Researcher: The target is an AraC-type arabinose-binding/dimerisation domain-containing protein from Streptococcus.

Target sequence: MLADLLELVRYHDDQIASRSLHQSLGFKQSVVLYAMYQGETISNESSPEGKLLLVLEGRLLVSLTDQTHDVKAGGLISISAHQSYHLEAVTNCKYLQIEMV

Starting antibody Fv, with heavy (HC) and light (LC) chains each numbered sequentially: VH: QVQLVQSGAEVKKPGASVKVSCKGSGYSLKKSYIHWVRQAPGQRLEWIGEIDPEDGKPKYNQKFKGRVTLTVDISASTAYMELSSLRSEDTAVYYCARKRNRRGILQQLRIWGQGTLVTVSS VL: DVVMTQSPLSLPVTPGEPASISCRSSQSLLYIAGINLLNWYLQKPGQSPQLLIYGASNRASGVPDRFSGSGSGTDFTLKISRVEAEDVGVYYCMQTRHSPPTFGQGTKVEIK

Predicted complex (target, then binder):
């Protein structure tokens, strides 16, 4: 059991920190907790798996093709398999990324 | 530590040119656009232009069209601003600045050079 | 060019009291996803500008929480809940929604 996900990863100035949780949860699929310092970005051109992003605190801009979403704490967004995306931390932001089959 | 260090003060006559350098340290210059901003005495800040260090393509404020040239030397981690046909109105402190990430929508000029005073007088 | 108008242009304050600075844009600064492309900078005497607020309301790292930004579209406000001696300088709003980016005239904050 993983209590208090917000405590498992910390913000670092000008960095993106992550913690893989799949072993603790007993899963083969990727489950990663991210802490993005304000203004940091992540881009992915293609991924064979779809994924869910659950924002735990802060605000995350999620750009999908021609659409951009400001996802706040408690917000959930899906990214389809092979879909390009861009993430930008509007504030310091923590989110959970779960790989889907 | 990330820093932008600019060249020293310049005194120029009308009609001359000036080239201000902006050297980055503690990071790769390729990571973000370099912006140039000036401030004449008692005046507001004024955007001059920006340059993408990855492809060397500049974008200029039309006010300076034909008089300003922005360049970058990646191997020296240095950006340059050259302003030609100087007039007394060009007397100002010239700043270089950068945002943290090149692809961000939020325009966050977080790192500023110390400024370079250019004085144009006869 | 988009005209940025600040009010007041001079703001003498007593330490410990609140301060408020207005910034008005001649065009809307609203962009995609509800983001307003409006930043606030402080230029302390003899120093380069430093970022305080970005996206109208987000504090930059290291900026004390007595600073807050608000507003949307064309009307924006920077507030200092309790002014400290170190807060003196000139405050500028900057829009980056429209090319070229433009700044307000500045608001000089000084201690009475």
């Amino acid at each position: 059991m993983l209590a208090d996900l917000l405590e498992l990863v910390r913000y670092h100035d000008d960095q993106i920190a992550s913690r893989s949780l799949h072993q603790s949860l007993g899963f083969k699929q990727s489950v990663v907790l991210y802490a993005m310092y304000q203004g940091e970005t992540i881009s992915n051109e293609s991924s064979p798996e779809g994924k869910l992003l659950l924002v735990l605190e802060g605000r995350l801009l999620v750009s999908l093709t021609d659409q951009t979403h400001d996802v706040k704490a408690g917000g959930l967004i899906s990214i389809s398999a092979h879909q390009s995306y861009h993430l930008e931390a509007v504030t310091n932001c923590k989110y959970l990324q779960i790989e889907m089959v | 530590q990330v820093q932008l260090v600019q060249s020293g003060a310049e005194v120029k006559k009308p009609g001359a040119s000036v080239k201000v350098s902006c050297k980055g340290s503690g990071y790769s210059l390729k990571k973000s656009y370099i912006h140039w901003v000036r401030q004449a005495p008692g005046q507001r800040l004024e955007w001059i232009g920006e340059i993408d260090p990855e492809d060397g393509k500049p974008k200029y404020n039309q006010k300076f069209k034909g008089r300003v040239t922005l360049t970058v030397d990646i191997s020296a981690s240095t950006a340059y601003m050259e302003l030609s046909s100087l007039r007394s109105e060009d007397t100002a402190v010239y700043y270089c600045a950068r945002k943290r990430n090149r692809r961000g929508i939020l325009q966050q000029l977080r790192i500023w050079g110390q400024g370079t005073l250019v004085t144009v007088s006869s | 060019d988009v005209v940025m108008t600040q009010s007041p242009l001079s703001l003498p304050v007593t330490p410990g009291e609140p301060a408020s600075i207005s910034c008005r844009s001649s065009q809307s600064l609203l962009y995609i996803a509800g983001i307003n492309l409006l930043n606030w900078y402080l230029q302390k005497p003899g120093q380069s500008p430093q970022l305080l607020i970005y996206g109208a309301s987000n504090r930059a790292s290291g900026v004390p929480d007595r600073f807050s930004g608000s507003g949307s579209g064309t009307d924006f406000t920077l507030k200092i809940s309790r002014v400290e001696a170190e807060d003196v300088g000139v405050y500028y709003c900057m829009q980056t929604r429209h090319s070229p980016p433009t700044f307000g005239q500045g608001t000089k904050v000084e201690i009475k």

Modeller: All structures and outcomes here are computed predictions, without experimental testing.

Researcher: The first candidate is HC I105N, in CDR-H3. What happens?

Modeller: The isoleucine rests against target L61, and its backbone hydrogen-bonds to target E88. The mutation is predicted to impair binding. No reliable pose emerges, so I can only infer that asparagine's polarity or shape suits this site poorly.

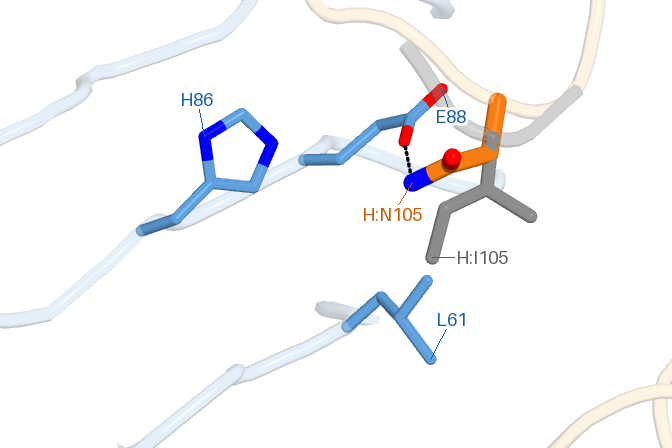
HC I105N near target L61, H86 and E88, with the old side chain gray, the new one orange and target residues blue. Throughout, dashed lines are the polar contacts of just the one model drawn; the text counts only contacts that most of the models share.

Researcher: What about threonine there, HC I105T?

Modeller: It replaces the same contact with target L61, and computed binding is about unchanged. Threonine gives up that packing but keeps the backbone bond and adds a hydrogen bond to target E88, which may compensate. Elsewhere, HC R103 gains a backbone bond to target H86, while HC R110 loses its bond to target Q38. The starting design remains the baseline.

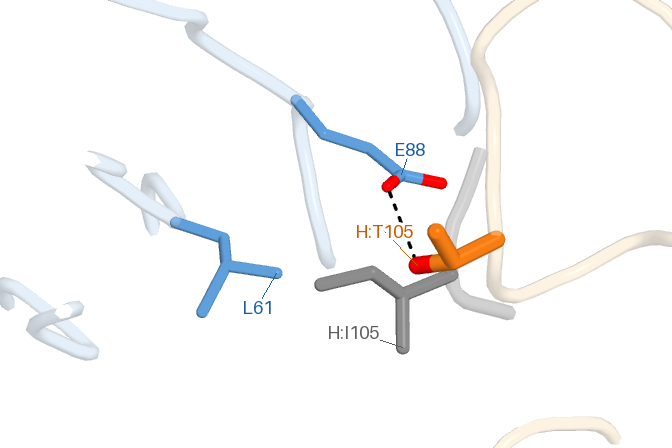
HC I105T with target L61 and E88.

Researcher: And HC I105V together with LC S57T, in CDR-L2?

Modeller: Unlike the isoleucine, LC S57 has no lasting contact with the target. This candidate is roughly level by the score and is not kept. LC T57 makes no steady contact either, and valine retains only the backbone bond to target E88. Isoleucine, threonine and valine all branch at the beta carbon, whereas asparagine does not, so that shape may matter more than reaching target L61.

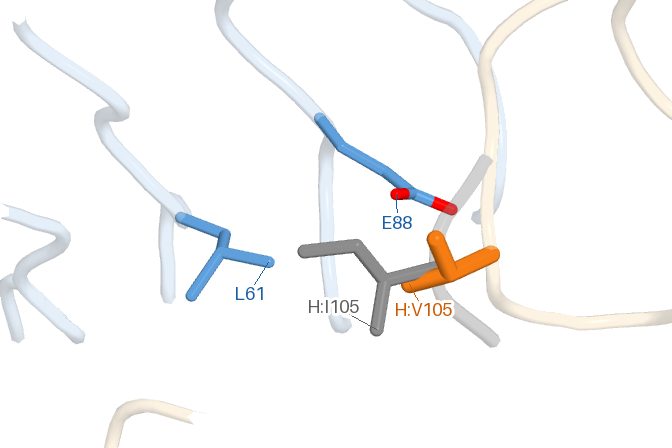
HC I105V with target L61 and E88.

Researcher: What does HC G104Y do, one position earlier in CDR-H3?

Modeller: The glycine only grazes target T41 and E88. With tyrosine, the design is expected to be a weaker binder. Its placement is uncertain, but the ring may lack room, or the loop may need glycine's backbone freedom.

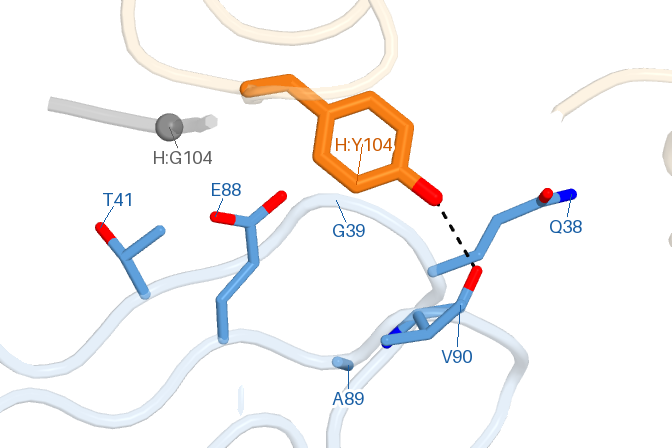
HC G104Y among target Q38, T41, E88 and V90.

Researcher: How about HC N101H in CDR-H3 with LC I32V in CDR-L1?

Modeller: HC N101 hydrogen-bonds to the backbone of target G39 and lies against target E40, while LC I32 touches target T68. The pair brings a predicted gain and becomes the baseline. Histidine hydrogen-bonds to target E40 and packs against both E40 and T41, and valine still meets target T68. HC R103 gains a salt bridge to target E45 and a backbone bond to target H86. HC R100 adds a bond to the target D14 backbone, though HC R110 loses its bond to target Q38. A ring that donates a hydrogen bond plausibly suits the glutamate, but neither mutation can be credited alone.

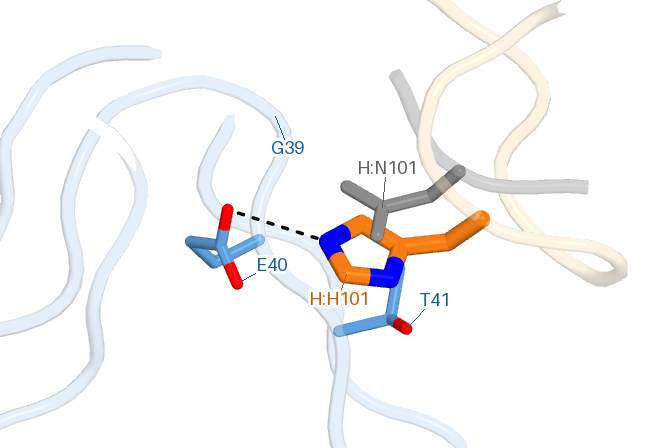
HC N101H with target G39, E40 and T41.

Researcher: What comes of LC A60F, in CDR-L2?

Modeller: The alanine just brushes target Q38. Computed binding goes down, so alanine stays. Phenylalanine only skims target Y37 and Q38. HC R103 loses its bonds to target E45 and H86, and target Q38 trades its bond with HC Q107 for bonds with HC R110 and LC Y54. The bulk may shift the interface while adding little contact.

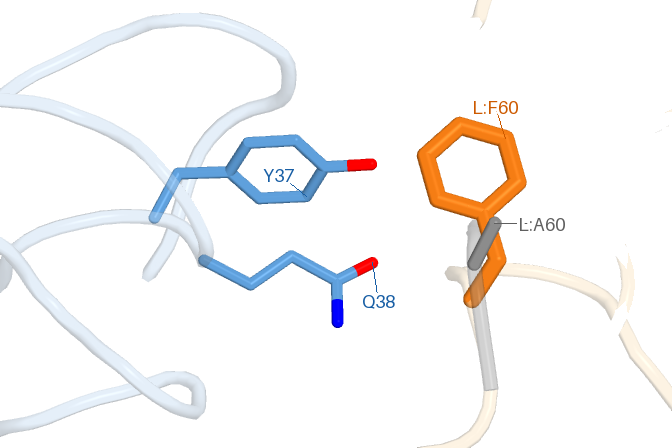
LC A60F beside target Y37 and Q38.

Researcher: Suppose HC Q107E is combined with LC A33Y?

Modeller: HC Q107, in CDR-H3, hydrogen-bonds to target Q38 and leans on target G39. LC A33, in CDR-L1, sits against target T68 and H69. The predicted loss is large, and no dependable pose results. A new negative charge near an acidic surface could be responsible, as could an oversized ring, and their effects cannot be separated.

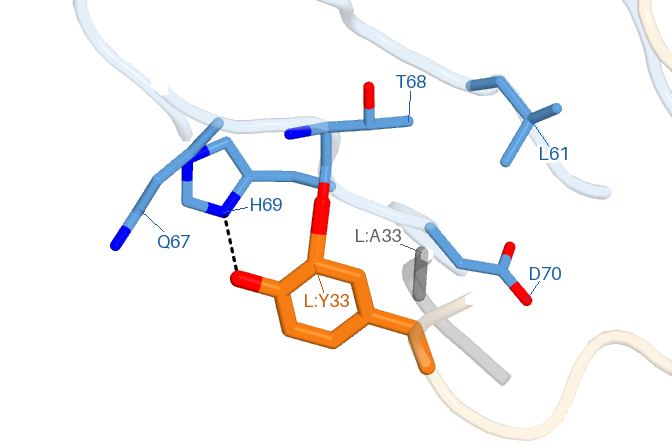
LC A33Y near target L61, T68, H69 and D70.

Researcher: How does HC H101Y compare with the baseline?

Modeller: The histidine bonds to target E40 and lies against E40 and T41. Tyrosine is inferior by the score. It finds no stable contact, HC R103 loses its salt bridge to target E45 and its packing against H86, and HC L106 stops packing against target E88. An aromatic ring alone seems insufficient, and the smaller histidine probably places its polar group better.

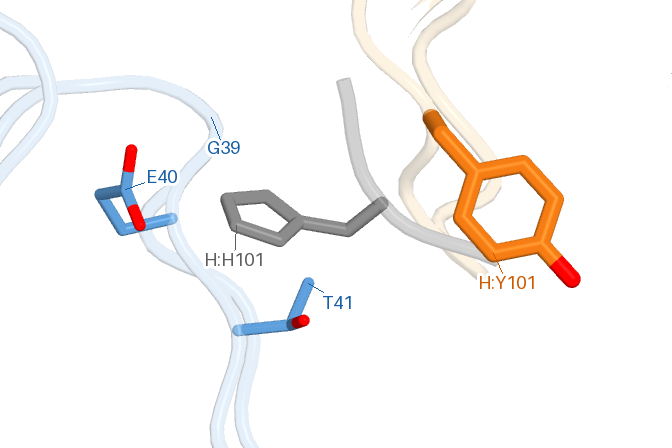
HC H101Y with target G39, E40 and T41.

Researcher: And LC S61I, in CDR-L2?

Modeller: Serine touches and hydrogen-bonds to target Y37, while its backbone bonds to target Q38. This mutation is predicted to impair binding. Isoleucine contacts both residues and keeps the backbone bond, but has no hydroxyl for target Y37. HC R100 also loses its bond to the target D14 backbone. Extra nonpolar contact apparently cannot replace the polar one.

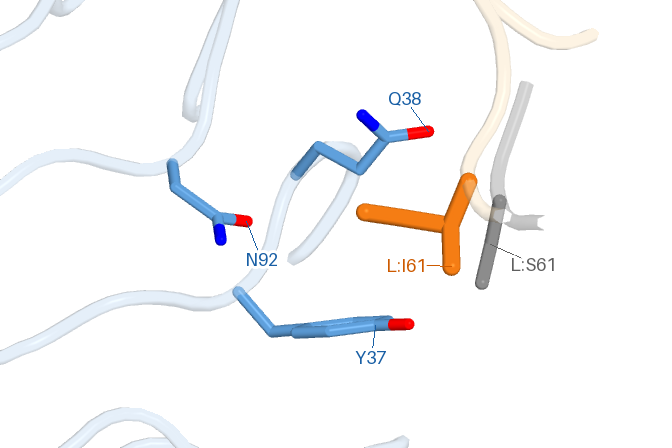
LC S61I near target Y37, Q38 and N92.

Researcher: What is the effect of LC I35K, in CDR-L1?

Modeller: In the baseline, this isoleucine lightly touches target R59, L61 and D70. Computed binding goes down sharply, and the complex cannot be placed with confidence. Lysine could in principle pair with the aspartate, but its charge may be unwelcome beside the arginine and leucine.

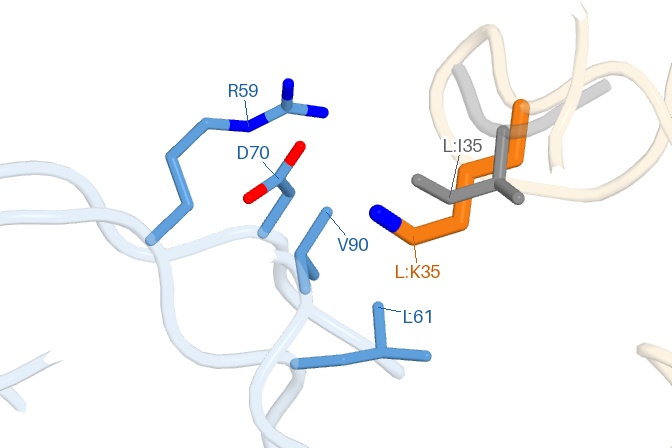
LC I35K, laid onto the earlier design's pose, with target R59, L61, D70 and V90.

Researcher: What about LC A33V in the same loop?

Modeller: The alanine sits against target T68 and H69. This candidate is expected to be a stronger binder and becomes the baseline. Valine itself only grazes target D70, but LC G34 gains a backbone hydrogen bond to target R59, and LC I35 settles against target D70 and V90. The benefit looks indirect, with a small branched side chain perhaps seating the loop better.

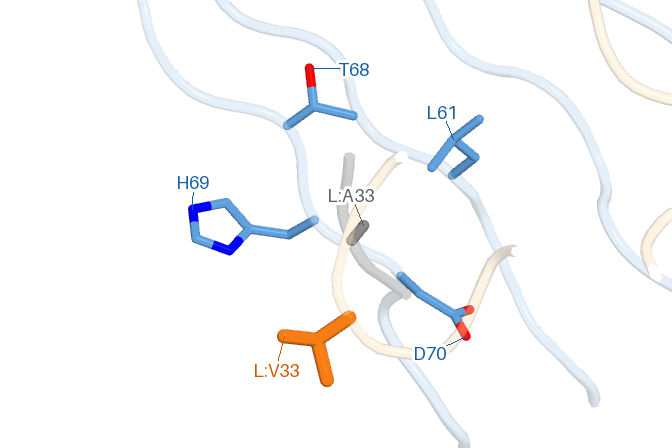
LC A33V with target L61, T68, H69 and D70.

Researcher: From that baseline, how does LC S61Y fare?

Modeller: Serine still bonds to target Y37 and, through its backbone, to target Q38. The result is a predicted loss. Tyrosine keeps the backbone bond, packs against target D13 and Y37 and hydrogen-bonds to D13. However, the bond to target Y37 disappears, as does the salt bridge from HC R103 to target E45. Both replacements for this serine sacrifice the Y37 bond, suggesting that a short hydroxyl side chain fits best.

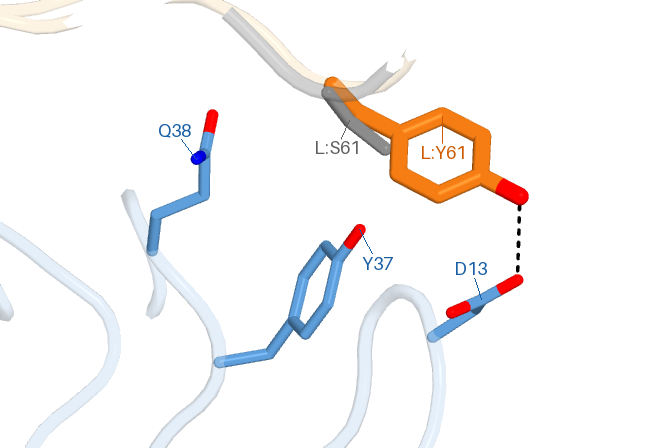
LC S61Y with target D13, Y37 and Q38.

Researcher: What happens with the framework mutation LC Y54S?

Modeller: The tyrosine lies against target Q38 and hydrogen-bonds to the backbone of target V90. Serine is far inferior by the score. It makes no persistent contact, and HC R103 loses its salt bridge to target E45. Serine has a hydroxyl too, but presumably lacks the reach and packing surface of the ring.

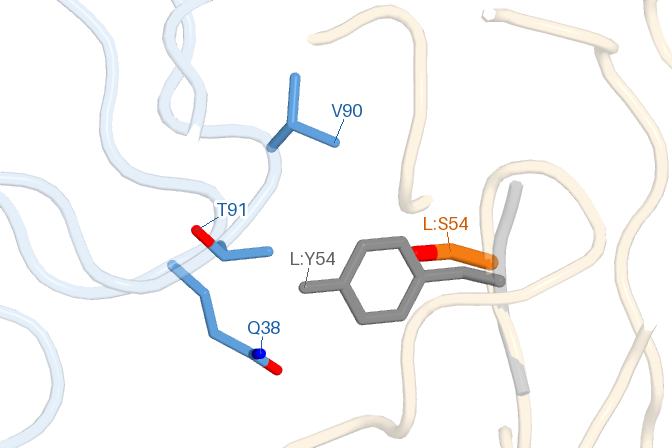
LC Y54S near target Q38, V90 and T91.

Researcher: And HC I105N, this time paired with LC G34D?

Modeller: HC I105 contacts target L61 and bonds through its backbone to target E88, while the LC G34 backbone bonds to target R59. The candidate is expected to be a much weaker binder. There is no trustworthy pose to inspect. Asparagine is unfavorable alone in the starting design, and aspartate may also disturb CDR-L1, but its share is unknown.

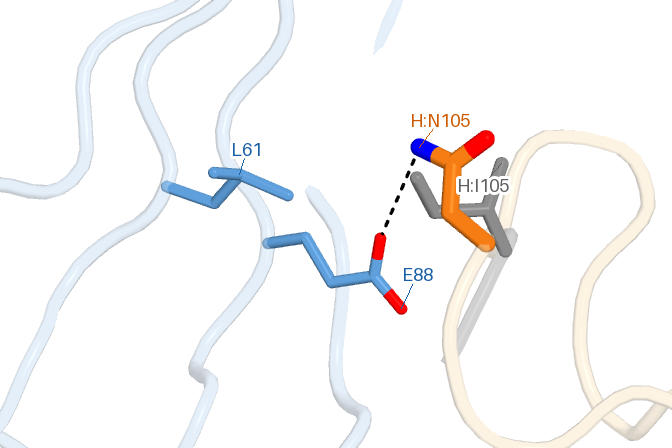
HC I105N with target L61 and E88.

Researcher: What about HC H101N together with LC V32R?

Modeller: The histidine bonds to target E40 and touches E40 and T41, and the valine meets target T68. Together the mutations give a large predicted loss. Asparagine keeps the packing but bonds to the target G39 backbone instead. Arginine packs against target T68 and bonds to it and to the target D66 backbone. LC V33 gains contact with target T68 and D70, yet HC R103 loses its bridge to target E45, LC G34 its bond to target R59, and LC I35 its packing against target V90. Either mutation could be at fault, and the new contacts may come at the cost of better ones.

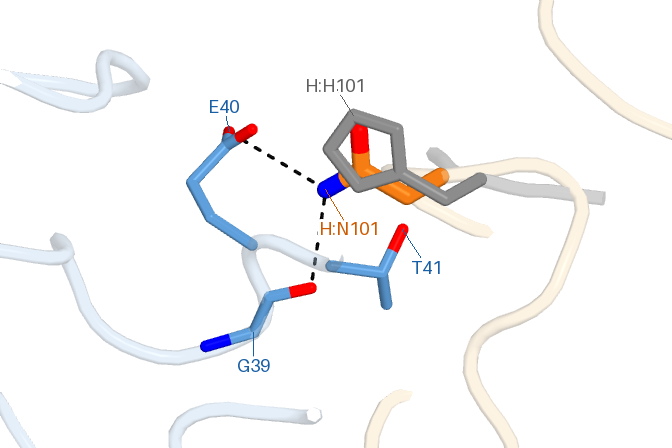
HC H101N with target G39, E40 and T41.

Researcher: How do HC R103E and HC R110F behave together in CDR-H3?

Modeller: HC R103 bonds to target S43 and H86, packs against H86 and forms the salt bridge with target E45. HC R110 scarcely reaches target D14. The pair is predicted to impair binding severely. Glutamate merely brushes target T41, and phenylalanine holds no contact. HC R100 loosens from target D14, and HC H101 from target T41. Charge reversal near target E45 is a likely cause, although both arginines are removed at once.

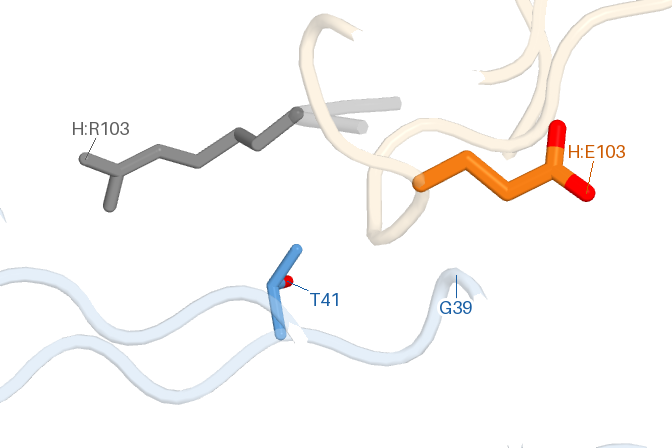
HC R103E, with the old binder laid onto the new pose, near target G39 and T41.

Researcher: What does LC A60F do on the present baseline?

Modeller: Alanine again just brushes target Q38. This time computed binding goes up, and the mutation is kept. Phenylalanine also only skims that residue, so the contacts do not explain the gain. The baseline on which it loses differs only in lacking LC A33V, which suggests either dependence on context or variability in the predictions.

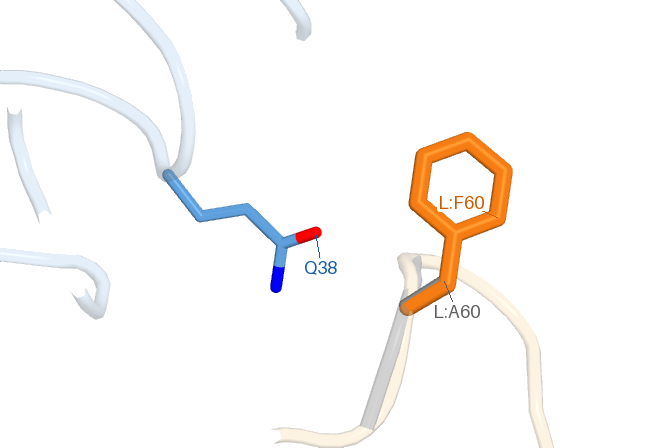
LC A60F beside target Q38.

Researcher: Which design is best overall?

Modeller: The one carrying HC N101H with LC I32V, A33V and A60F. It is expected to be a much stronger binder than the start, with moderate confidence in the modelled interface.

Final sequence: VH: QVQLVQSGAEVKKPGASVKVSCKGSGYSLKKSYIHWVRQAPGQRLEWIGEIDPEDGKPKYNQKFKGRVTLTVDISASTAYMELSSLRSEDTAVYYCARKRHRRGILQQLRIWGQGTLVTVSS VL: DVVMTQSPLSLPVTPGEPASISCRSSQSLLYVVGINLLNWYLQKPGQSPQLLIYGASNRFSGVPDRFSGSGSGTDFTLKISRVEAEDVGVYYCMQTRHSPPTFGQGTKVEIK

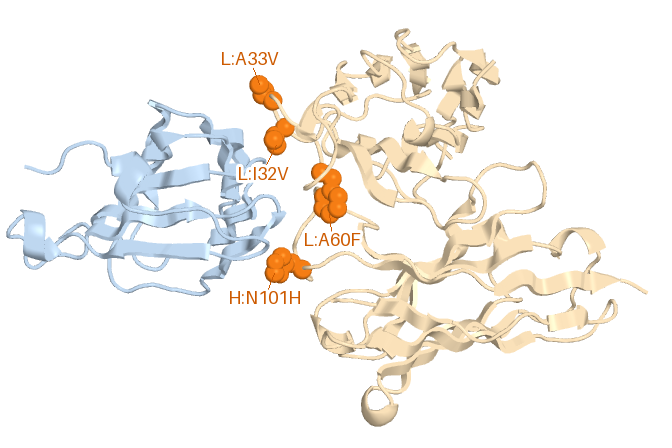
The whole final complex, with the target pale blue, the binder pale orange and side chains that differ from the start as orange spheres.

Researcher: So what does this target want from a binder?

Modeller: The predictions favor a CDR-H3 that offers positive charge and hydrogen-bond donors to an acidic surface. In the final model, HC R100 and H101 engage target E40, HC R110 pairs with target D14, and HC Q107 bonds to target Q38. HC R103 holds target S43 and H86, though its E45 salt bridge is absent and so seems dispensable. The backbones of HC I105 and L106 bond to target E88, with a beta-branched side chain preferred at HC 105.

On the light chain, they favor tyrosine at LC 54 against target Q38 and V90, serine at LC 61 for target Y37, and modest nonpolar residues at LC 32, 33 and 35 near target T68, D70 and V90. Phenylalanine at LC 60 is favored only alongside LC V33.

They argue against tyrosine at HC 101 or 104, asparagine at HC 105, lysine at LC 35, enlarging LC S61 and shrinking LC Y54. Added acidic residues also look unfavorable, although that evidence comes only from paired mutations.